Side-chain variation in a nanobody against a DUF2188 domain-containing protein

The site on this DUF2188 domain-containing protein posed a mixed chemical problem. A binder had to cover aromatic and aliphatic side chains spread over a helix, a strand and a loop, while accommodating a charged glutamate and polar glutamines beside them.

Target sequence: MAAWTWRFEKADGTEVEPSLQPDEFTTQGDAESWIGEFFKELAEGGTDQVTLFEDGTKIYGPMSLHQDDPEDEPEV

Starting nanobody (VHH) sequence: QLQLVESGGGLVQAGGSLRLSCTASGSYGSAGWFRQGPGKEREFVAVIIVAIGMTVYVDSVKGRFTISRDNAKNTLYLQMNSLKSEDTAVYYCAAKTVDTYGFAYWGKGTRVTVSS

Predicted starting complex, target first:
């Protein structure tokens, strides 16, 4: 059974201890859902980007946690 | 059983552009493009995570390649601009669904050759 894990990084690729430490995931979908739920808290806690691994093999990344939509600016 | 069909590959001169397409037979949670160059291992190129709207690119293509979707046609695109000879590869569309552990569905690939 493969284990899916995130590496938490600053923008320069330096590994950082995240504000939330997840368990290993058993599916890619669970790992992705977790990021979708917590990416704002992770970003406020000092994580800029994440890289996805399956059993230590990079699947994709680094993926920025700062993918804001500028068209949705609040209040003018 | 998800089926993926790529198209759009071909021969192009360096500095040129090409758009790859991948039509899916059903819904998926994440999809993207991977490539395998001559004598190299397969590497990810670009991924979109549909449920959360995030995208990710390999560093070597950032600013040159854009992944996008046409939801009505269930089609994934890779717009490739400013092509370099190092982009020469077979490009594969890949996807995962809620029922799979990871990227389990793969197209047959489309060849892109960038000449100088």
């Amino acid at each position: 059974m493969a284990a899916w894990t995130w590496r938490f990084e600053k923008a320069d690729g330096t590994e950082v201890e995240p504000s939330l430490q997840p368990d290993e995931f058993t599916t890619q979908g669970d790992a992705e859902s977790w990021i979708g739920e917590f990416f704002k808290e992770l970003a406020e806690g000092g994580t800029d980007q994440v890289t996805l691994f399956e059993d230590g093999t990079k699947i994709y990344g680094p993926m920025s946690l700062h993918q804001d939509d500028p068209e949705d600016e609040p209040e003018v | 059983q998800l089926q993926l069909v790529e198209s759009g590959g071909g021969l192009v001169q360096a500095g040129g552009s090409l758009r790859l397409s991948c039509t899916a037979s059903g819904s998926y949670g994440s999809a993207g493009w991977f490539r395998q160059g001559p004598g190299k291992e397969r590497e990810f190129v670009a991924v979109i995570i549909v449920a959360i709207g995030m995208t990710v690119y390999v560093d070597s293509v950032k600013g040159r390649f854009t992944i996008s979707r046409d939801n009505a046609k269930n089609t994934l695109y890779l717009q490739m601009n400013s092509l370099k000879s190092e982009d020469t590869a077979v490009y594969y569309c890949a996807a995962k669904t809620v029922d799979t552990y990871g990227f389990a569905y793969w197209g047959k690939g489309t060849r892109v050759t960038v000449s100088s």

Residues were numbered sequentially along each chain, without an antibody numbering scheme. In each round, a script applied mutations to the running best, initially the starting nanobody. All structures and outcomes were computed predictions, and none was checked by experiment.

Round 1. M54I/K96T replaced binder Met54, which lay against target Phe39, Met63 and Gln67, and binder Lys96, which touched target Gln28 and formed a salt bridge with Glu32. Predicted binding was about the same, and the pair was not kept. Ile54 reached only target Met63, and Thr96 grazed Gln28. The thinner contacts did not explain the tie, but suggested that the salt bridge was dispensable.

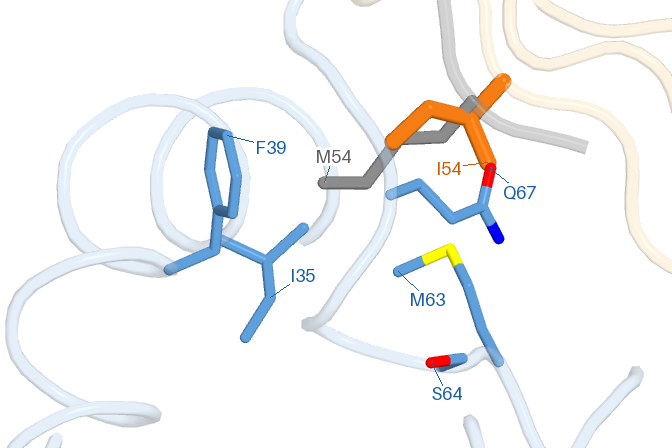
M54I near target Phe39, Met63 and Gln67, with the old side chain gray, the new one orange and target residues blue. Here and below, any dashes link polar atoms that lie close in one sampled model; the text follows the consensus of the predictions, so the two can differ.

Round 2. I52Y changed a binder isoleucine resting on Gly36 of the target helix. The mutation was predicted to diminish binding greatly. Tyr52 still met that glycine, but binder Ile49 lost contact with target Tyr60. Glycine lets a partner approach the helix backbone closely, so the larger ring may have disturbed the fit nearby.

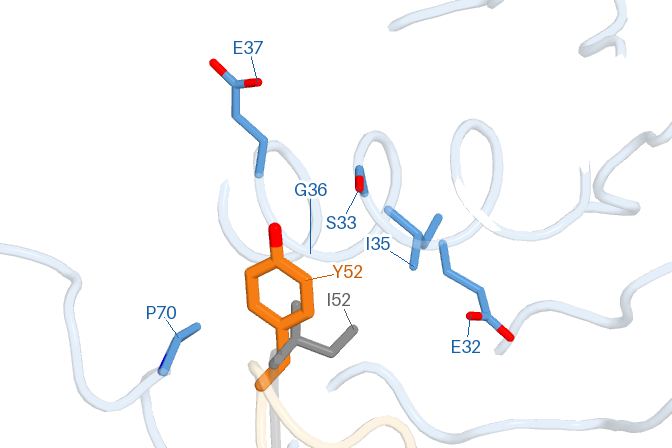
I52Y with target Glu32, Ile35, Gly36 and Glu37.

Round 3. M54Y put a phenol in place of the binder methionine that contacted target Phe39, Met63 and Gln67. Computed binding went down sharply. The variant could not be placed reliably on the target, leaving its contacts unknown. One possible cost was burying a hydroxyl group against a largely nonpolar patch.

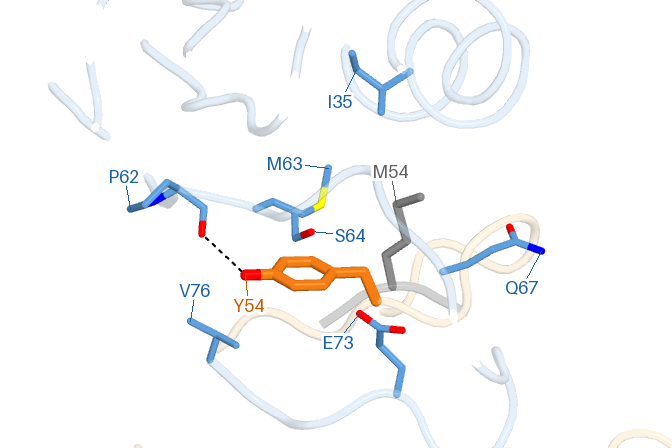
M54Y with target Ile35, Met63 and Gln67.

Round 4. F103N altered binder Phe103, which packed against target Gln28, Ile59 and Tyr60 and made a backbone hydrogen bond with Gln28. This was computed to be highly unfavorable, and no dependable binding geometry emerged. A small polar amide was probably a poor substitute for a ring covering the hydrophobic strand residues.

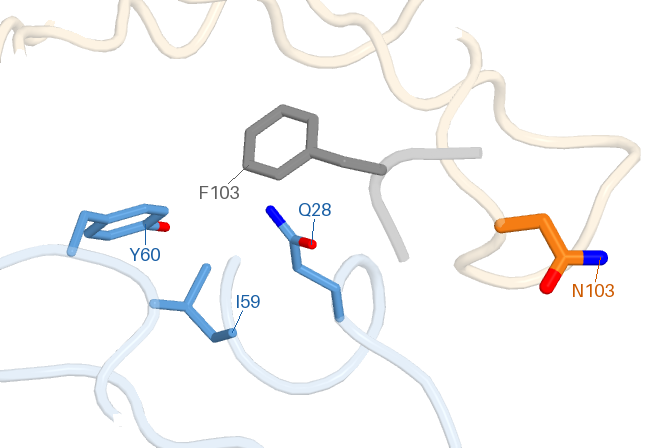
F103N superimposed on the earlier design's pose, with target Gln28, Ile59 and Tyr60.

Round 5. G53M/T55D changed binder Gly53, which brushed target Gln67, and binder Thr55, which made a backbone hydrogen bond to the same glutamine. Predicted binding was weaker. Met53 found no lasting partner, Asp55 only skimmed target Met63, and both the hydrogen bond and binder Met54's packing on Gln67 disappeared. Either mutation could have loosened this binder loop's hold on the glutamine.

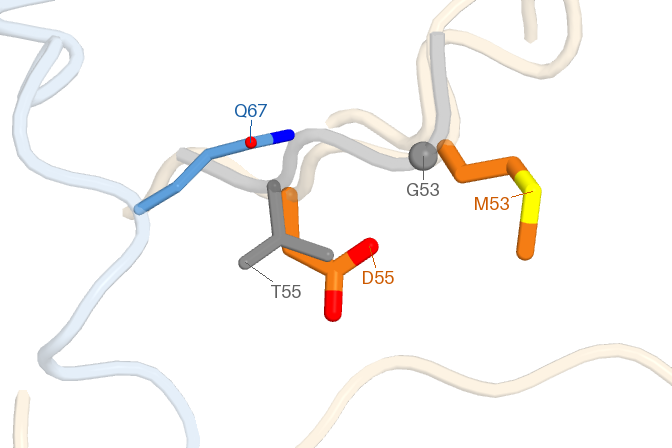
G53M/T55D beside target Gln67.

Round 6. G29T added a side chain at binder Gly29, which had no persistent contact with the target. The mutation was predicted to boost binding and entered the running best. Thr29 had no regular target partner either, so contacts did not explain the gain. A branched residue may have restricted the flexible loop next to binder Ser30, which hydrogen-bonded to target Glu32.

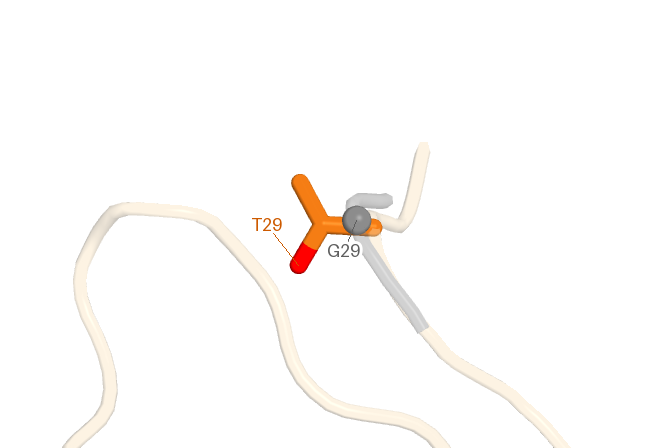
G29T, with no target residue near enough to be drawn.

Round 7. M54F/Y101F replaced binder Met54, on target Phe39, Met63 and Gln67, and binder Tyr101, which lay on target Thr27 and shared a main-chain hydrogen bond with Gln28. Computed binding went up, and both mutations were carried forward. Phe54 kept the methionine's partners and added target Leu65 and Pro70, while Phe101 preserved the tyrosine's contacts. Broader nonpolar packing without the hydroxyl of M54Y was a plausible reason, although neither mutation was tried alone.

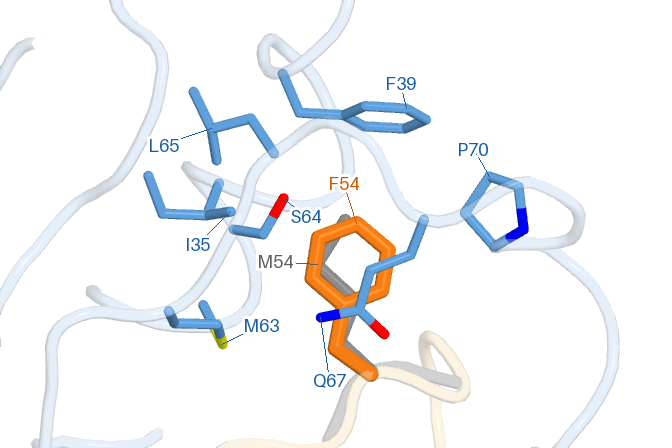
M54F with target Phe39, Met63, Leu65, Gln67 and Pro70.

Round 8. V50R/T55S changed binder Val50, which lacked a steady target partner, and binder Thr55, with its backbone hydrogen bond to target Gln67. Predicted binding was much weaker. Ser55 retained the bond, Arg50 made no stable contact, and binder Ile52 gained packing on target Ile35. These contacts did not account for the loss, though a long, charged arginine might have unsettled the binder's own loop.

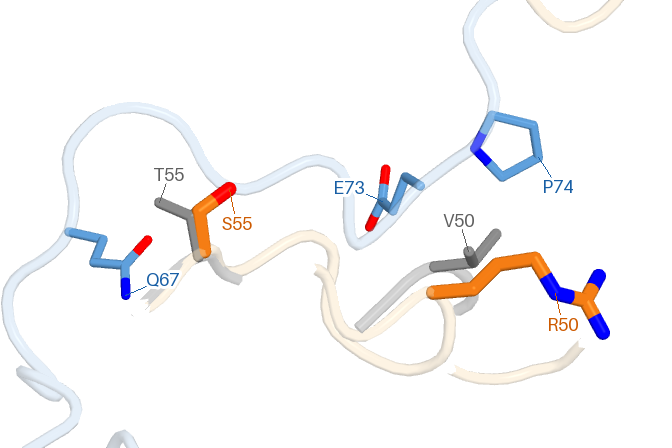
V50R/T55S with target Gln67, Glu73 and Pro74.

Round 9. S30H/G53K enlarged binder Ser30, hydrogen-bonded to target Glu32, and binder Gly53, in marginal contact with target Gln67 and Pro70. The pair was computed to be strongly unfavorable, and the arrangement of the complex became uncertain. Histidine may have been too large to reproduce the serine's bond, or the loop may have needed glycine's flexibility.

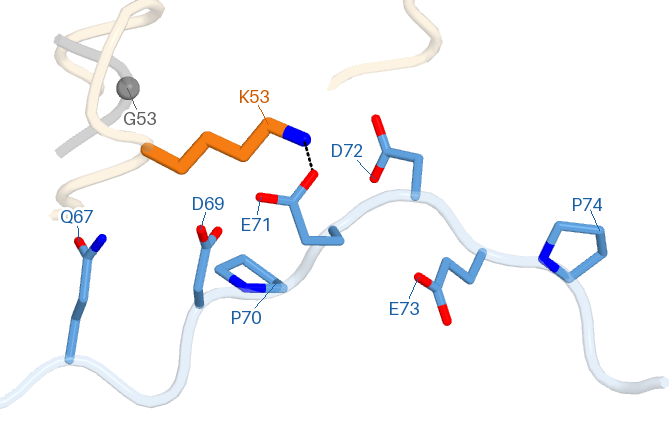
G53K with target Gln67, Asp69, Pro70 and Glu71.

Round 10. S30F/G102T removed the binder serine that bonded to target Glu32 and added a side chain at binder Gly102, which lightly touched target Trp4 and Gln28. Computed binding went far down. No trustworthy pose was obtained, so crowding at either position and loss of the hydrogen bond remained only possible explanations.

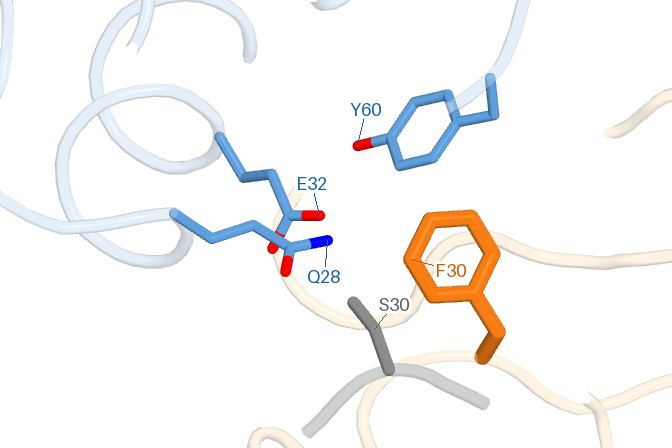
S30F with target Gln28, Glu32 and Tyr60.

Round 11. S30H/F103L changed binder Ser30, the partner of target Glu32, together with binder Phe103, which covered target Gln28, Ile59 and Tyr60. The combination was predicted to diminish binding severely, and its contacts could not be assigned. Leucine is hydrophobic but lacks a flat ring, which may have mattered; histidine, also present in round 9, could equally have been responsible.

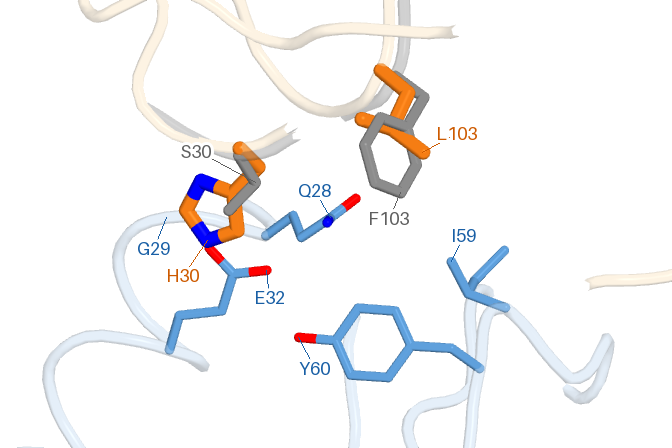
S30H/F103L superimposed on the earlier design's pose, with target Gln28, Glu32, Ile59 and Tyr60.

Round 12. I49K/K96H replaced binder Ile49, packed against target Glu32 and Met63, and binder Lys96, which contacted target Gln28 and paired with Glu32. Predicted binding was far weaker, with no well-defined placement on the target. A charge beside the target methionine may have been costly despite the nearby glutamate, although a poor fit of histidine could not be excluded.

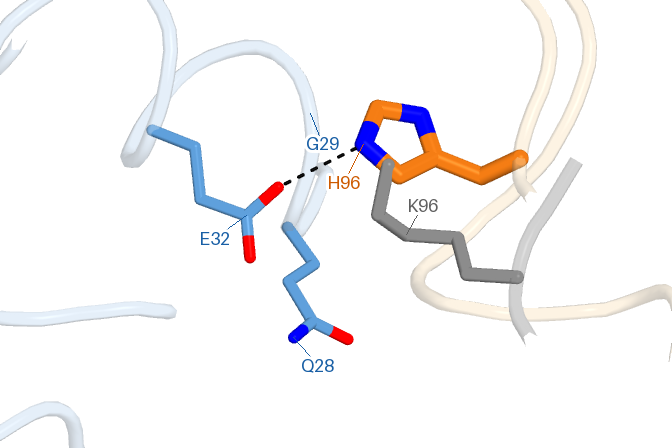
K96H with target Gln28, Gly29 and Glu32.

Round 13. F101L/F103L exchanged two binder rings for leucines. Phe101 had rested on target Thr27 and bonded through its backbone to Gln28, while Phe103 had contacted target Gln28, Ile59 and Tyr60. The exchange was computed to be very unfavorable. The pose was unresolved, but the result suggested that at least one position needed a ring's size or shape as well as hydrophobicity.

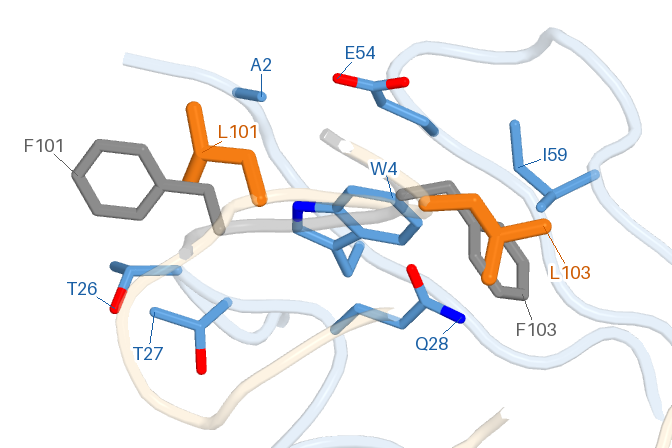
F101L/F103L with target Trp4, Thr27, Gln28 and Ile59.

Round 14. I48V shortened binder Ile48, which had no consistent target contact. Predicted binding was essentially unchanged, and the running best retained isoleucine. Val48 likewise did not engage the target, so trimming one carbon probably left the interface undisturbed.

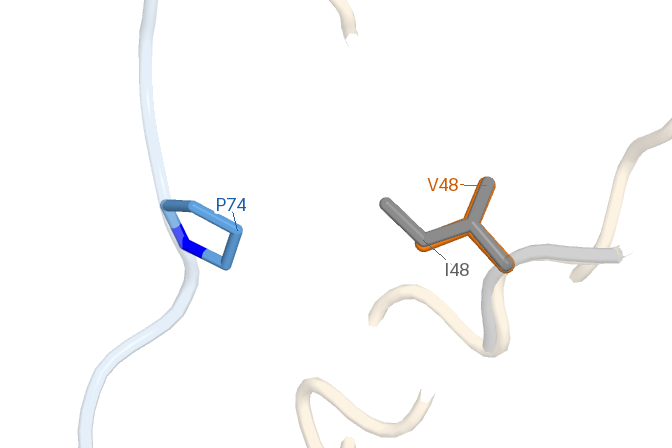
I48V with target Pro74.

Round 15. F101V/F103L replaced binder Phe101, at target Thr27 and Gln28, and binder Phe103, at target Gln28, Ile59 and Tyr60. Computed binding went down steeply, and the variant had no reliable docked position. Lost aromatic packing was a reasonable inference. Because rounds 11, 13 and 15 all included F103L, they did not establish whether binder position 101 needed a ring.

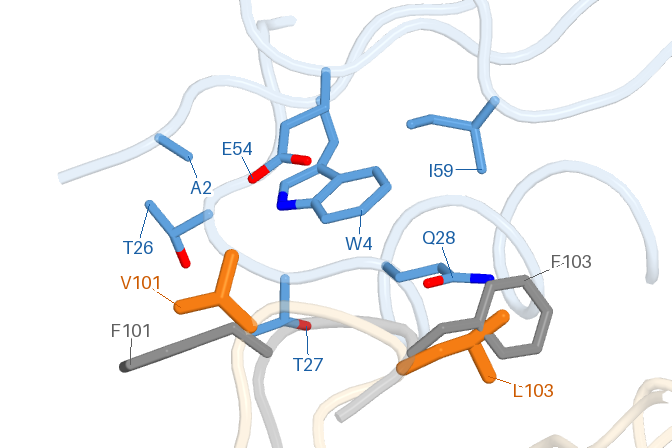
F101V/F103L with target Trp4, Thr27, Gln28 and Ile59.

Round 16. K96T/T100S changed binder Lys96, which lay against target Gln28 and formed the salt bridge with Glu32, and binder Thr100, which had no sustained target contact. Predicted binding was stronger, and both mutations were kept. Thr96 gave up the salt bridge but hydrogen-bonded to target Gln28, while Ser100 just reached target Thr27. A short, neutral side chain may have cost less to immobilize and desolvate than lysine. Thr96 had not formed this bond in round 1, so any benefit probably depended on its surroundings, and its share could not be separated from that of T100S.

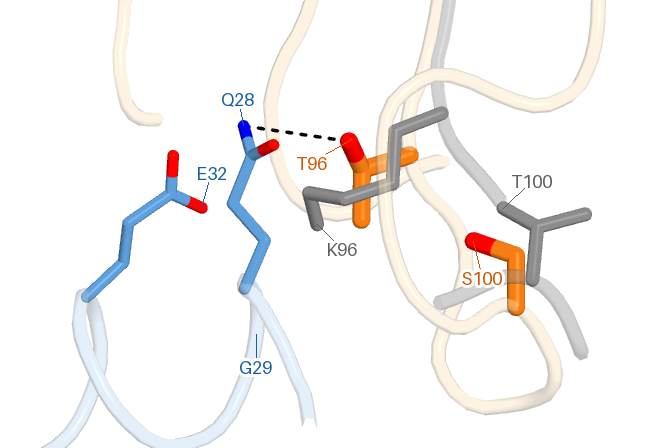
K96T/T100S with target Gln28, Gly29 and Glu32.

The best design overall carried G29T/M54F/K96T/T100S/Y101F. Its predicted binding was much stronger than that of the starting nanobody, and its interface was modelled with confidence.

Final sequence: QLQLVESGGGLVQAGGSLRLSCTASGSYTSAGWFRQGPGKEREFVAVIIVAIGFTVYVDSVKGRFTISRDNAKNTLYLQMNSLKSEDTAVYYCAATTVDSFGFAYWGKGTRVTVSS

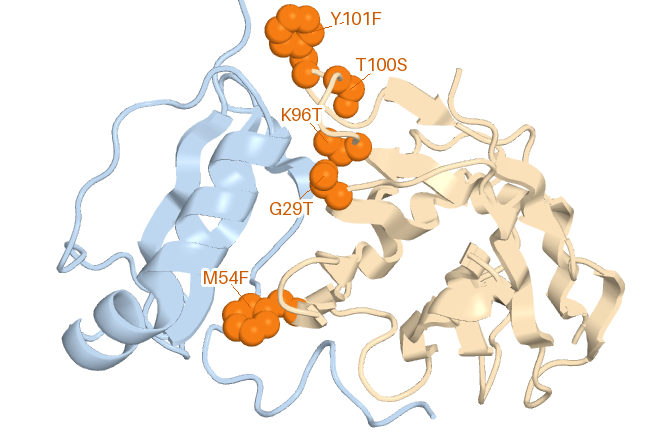
The whole final complex, with the target pale blue, the binder pale orange and side chains that differ from the start as orange spheres.

The predictions favored a binder that covered two hydrophobic patches with aromatic rings: binder Phe54 on target Phe39, Met63 and Leu65, and binder Phe103 on target Ile59 and Tyr60. Binder Phe44, Val47, Ile49 and Val56 completed the nonpolar cover over target Tyr60 and Met63, although of these only Ile49 was varied. Binder Ile52 suited the close approach to target Gly36, and binder Phe101 lay on target Trp4 and Thr27.

At the polar groups, the favored design used neutral hydrogen-bond partners and needed no salt bridge. Binder Ser30 met target Glu32, binder Thr55 met target Gln67, and binder Thr96 and the Phe101 backbone met target Gln28. Outside the contact surface, threonine was preferred to glycine at binder position 29.

The predictions argued most directly against tyrosine at binder positions 52 and 54 and asparagine at 103. On the less certain evidence of paired mutations, they also discouraged leucine at 103, bulky residues at 30, side chains on the glycines at 53 and 102, and new charges at 49, 50 and 55.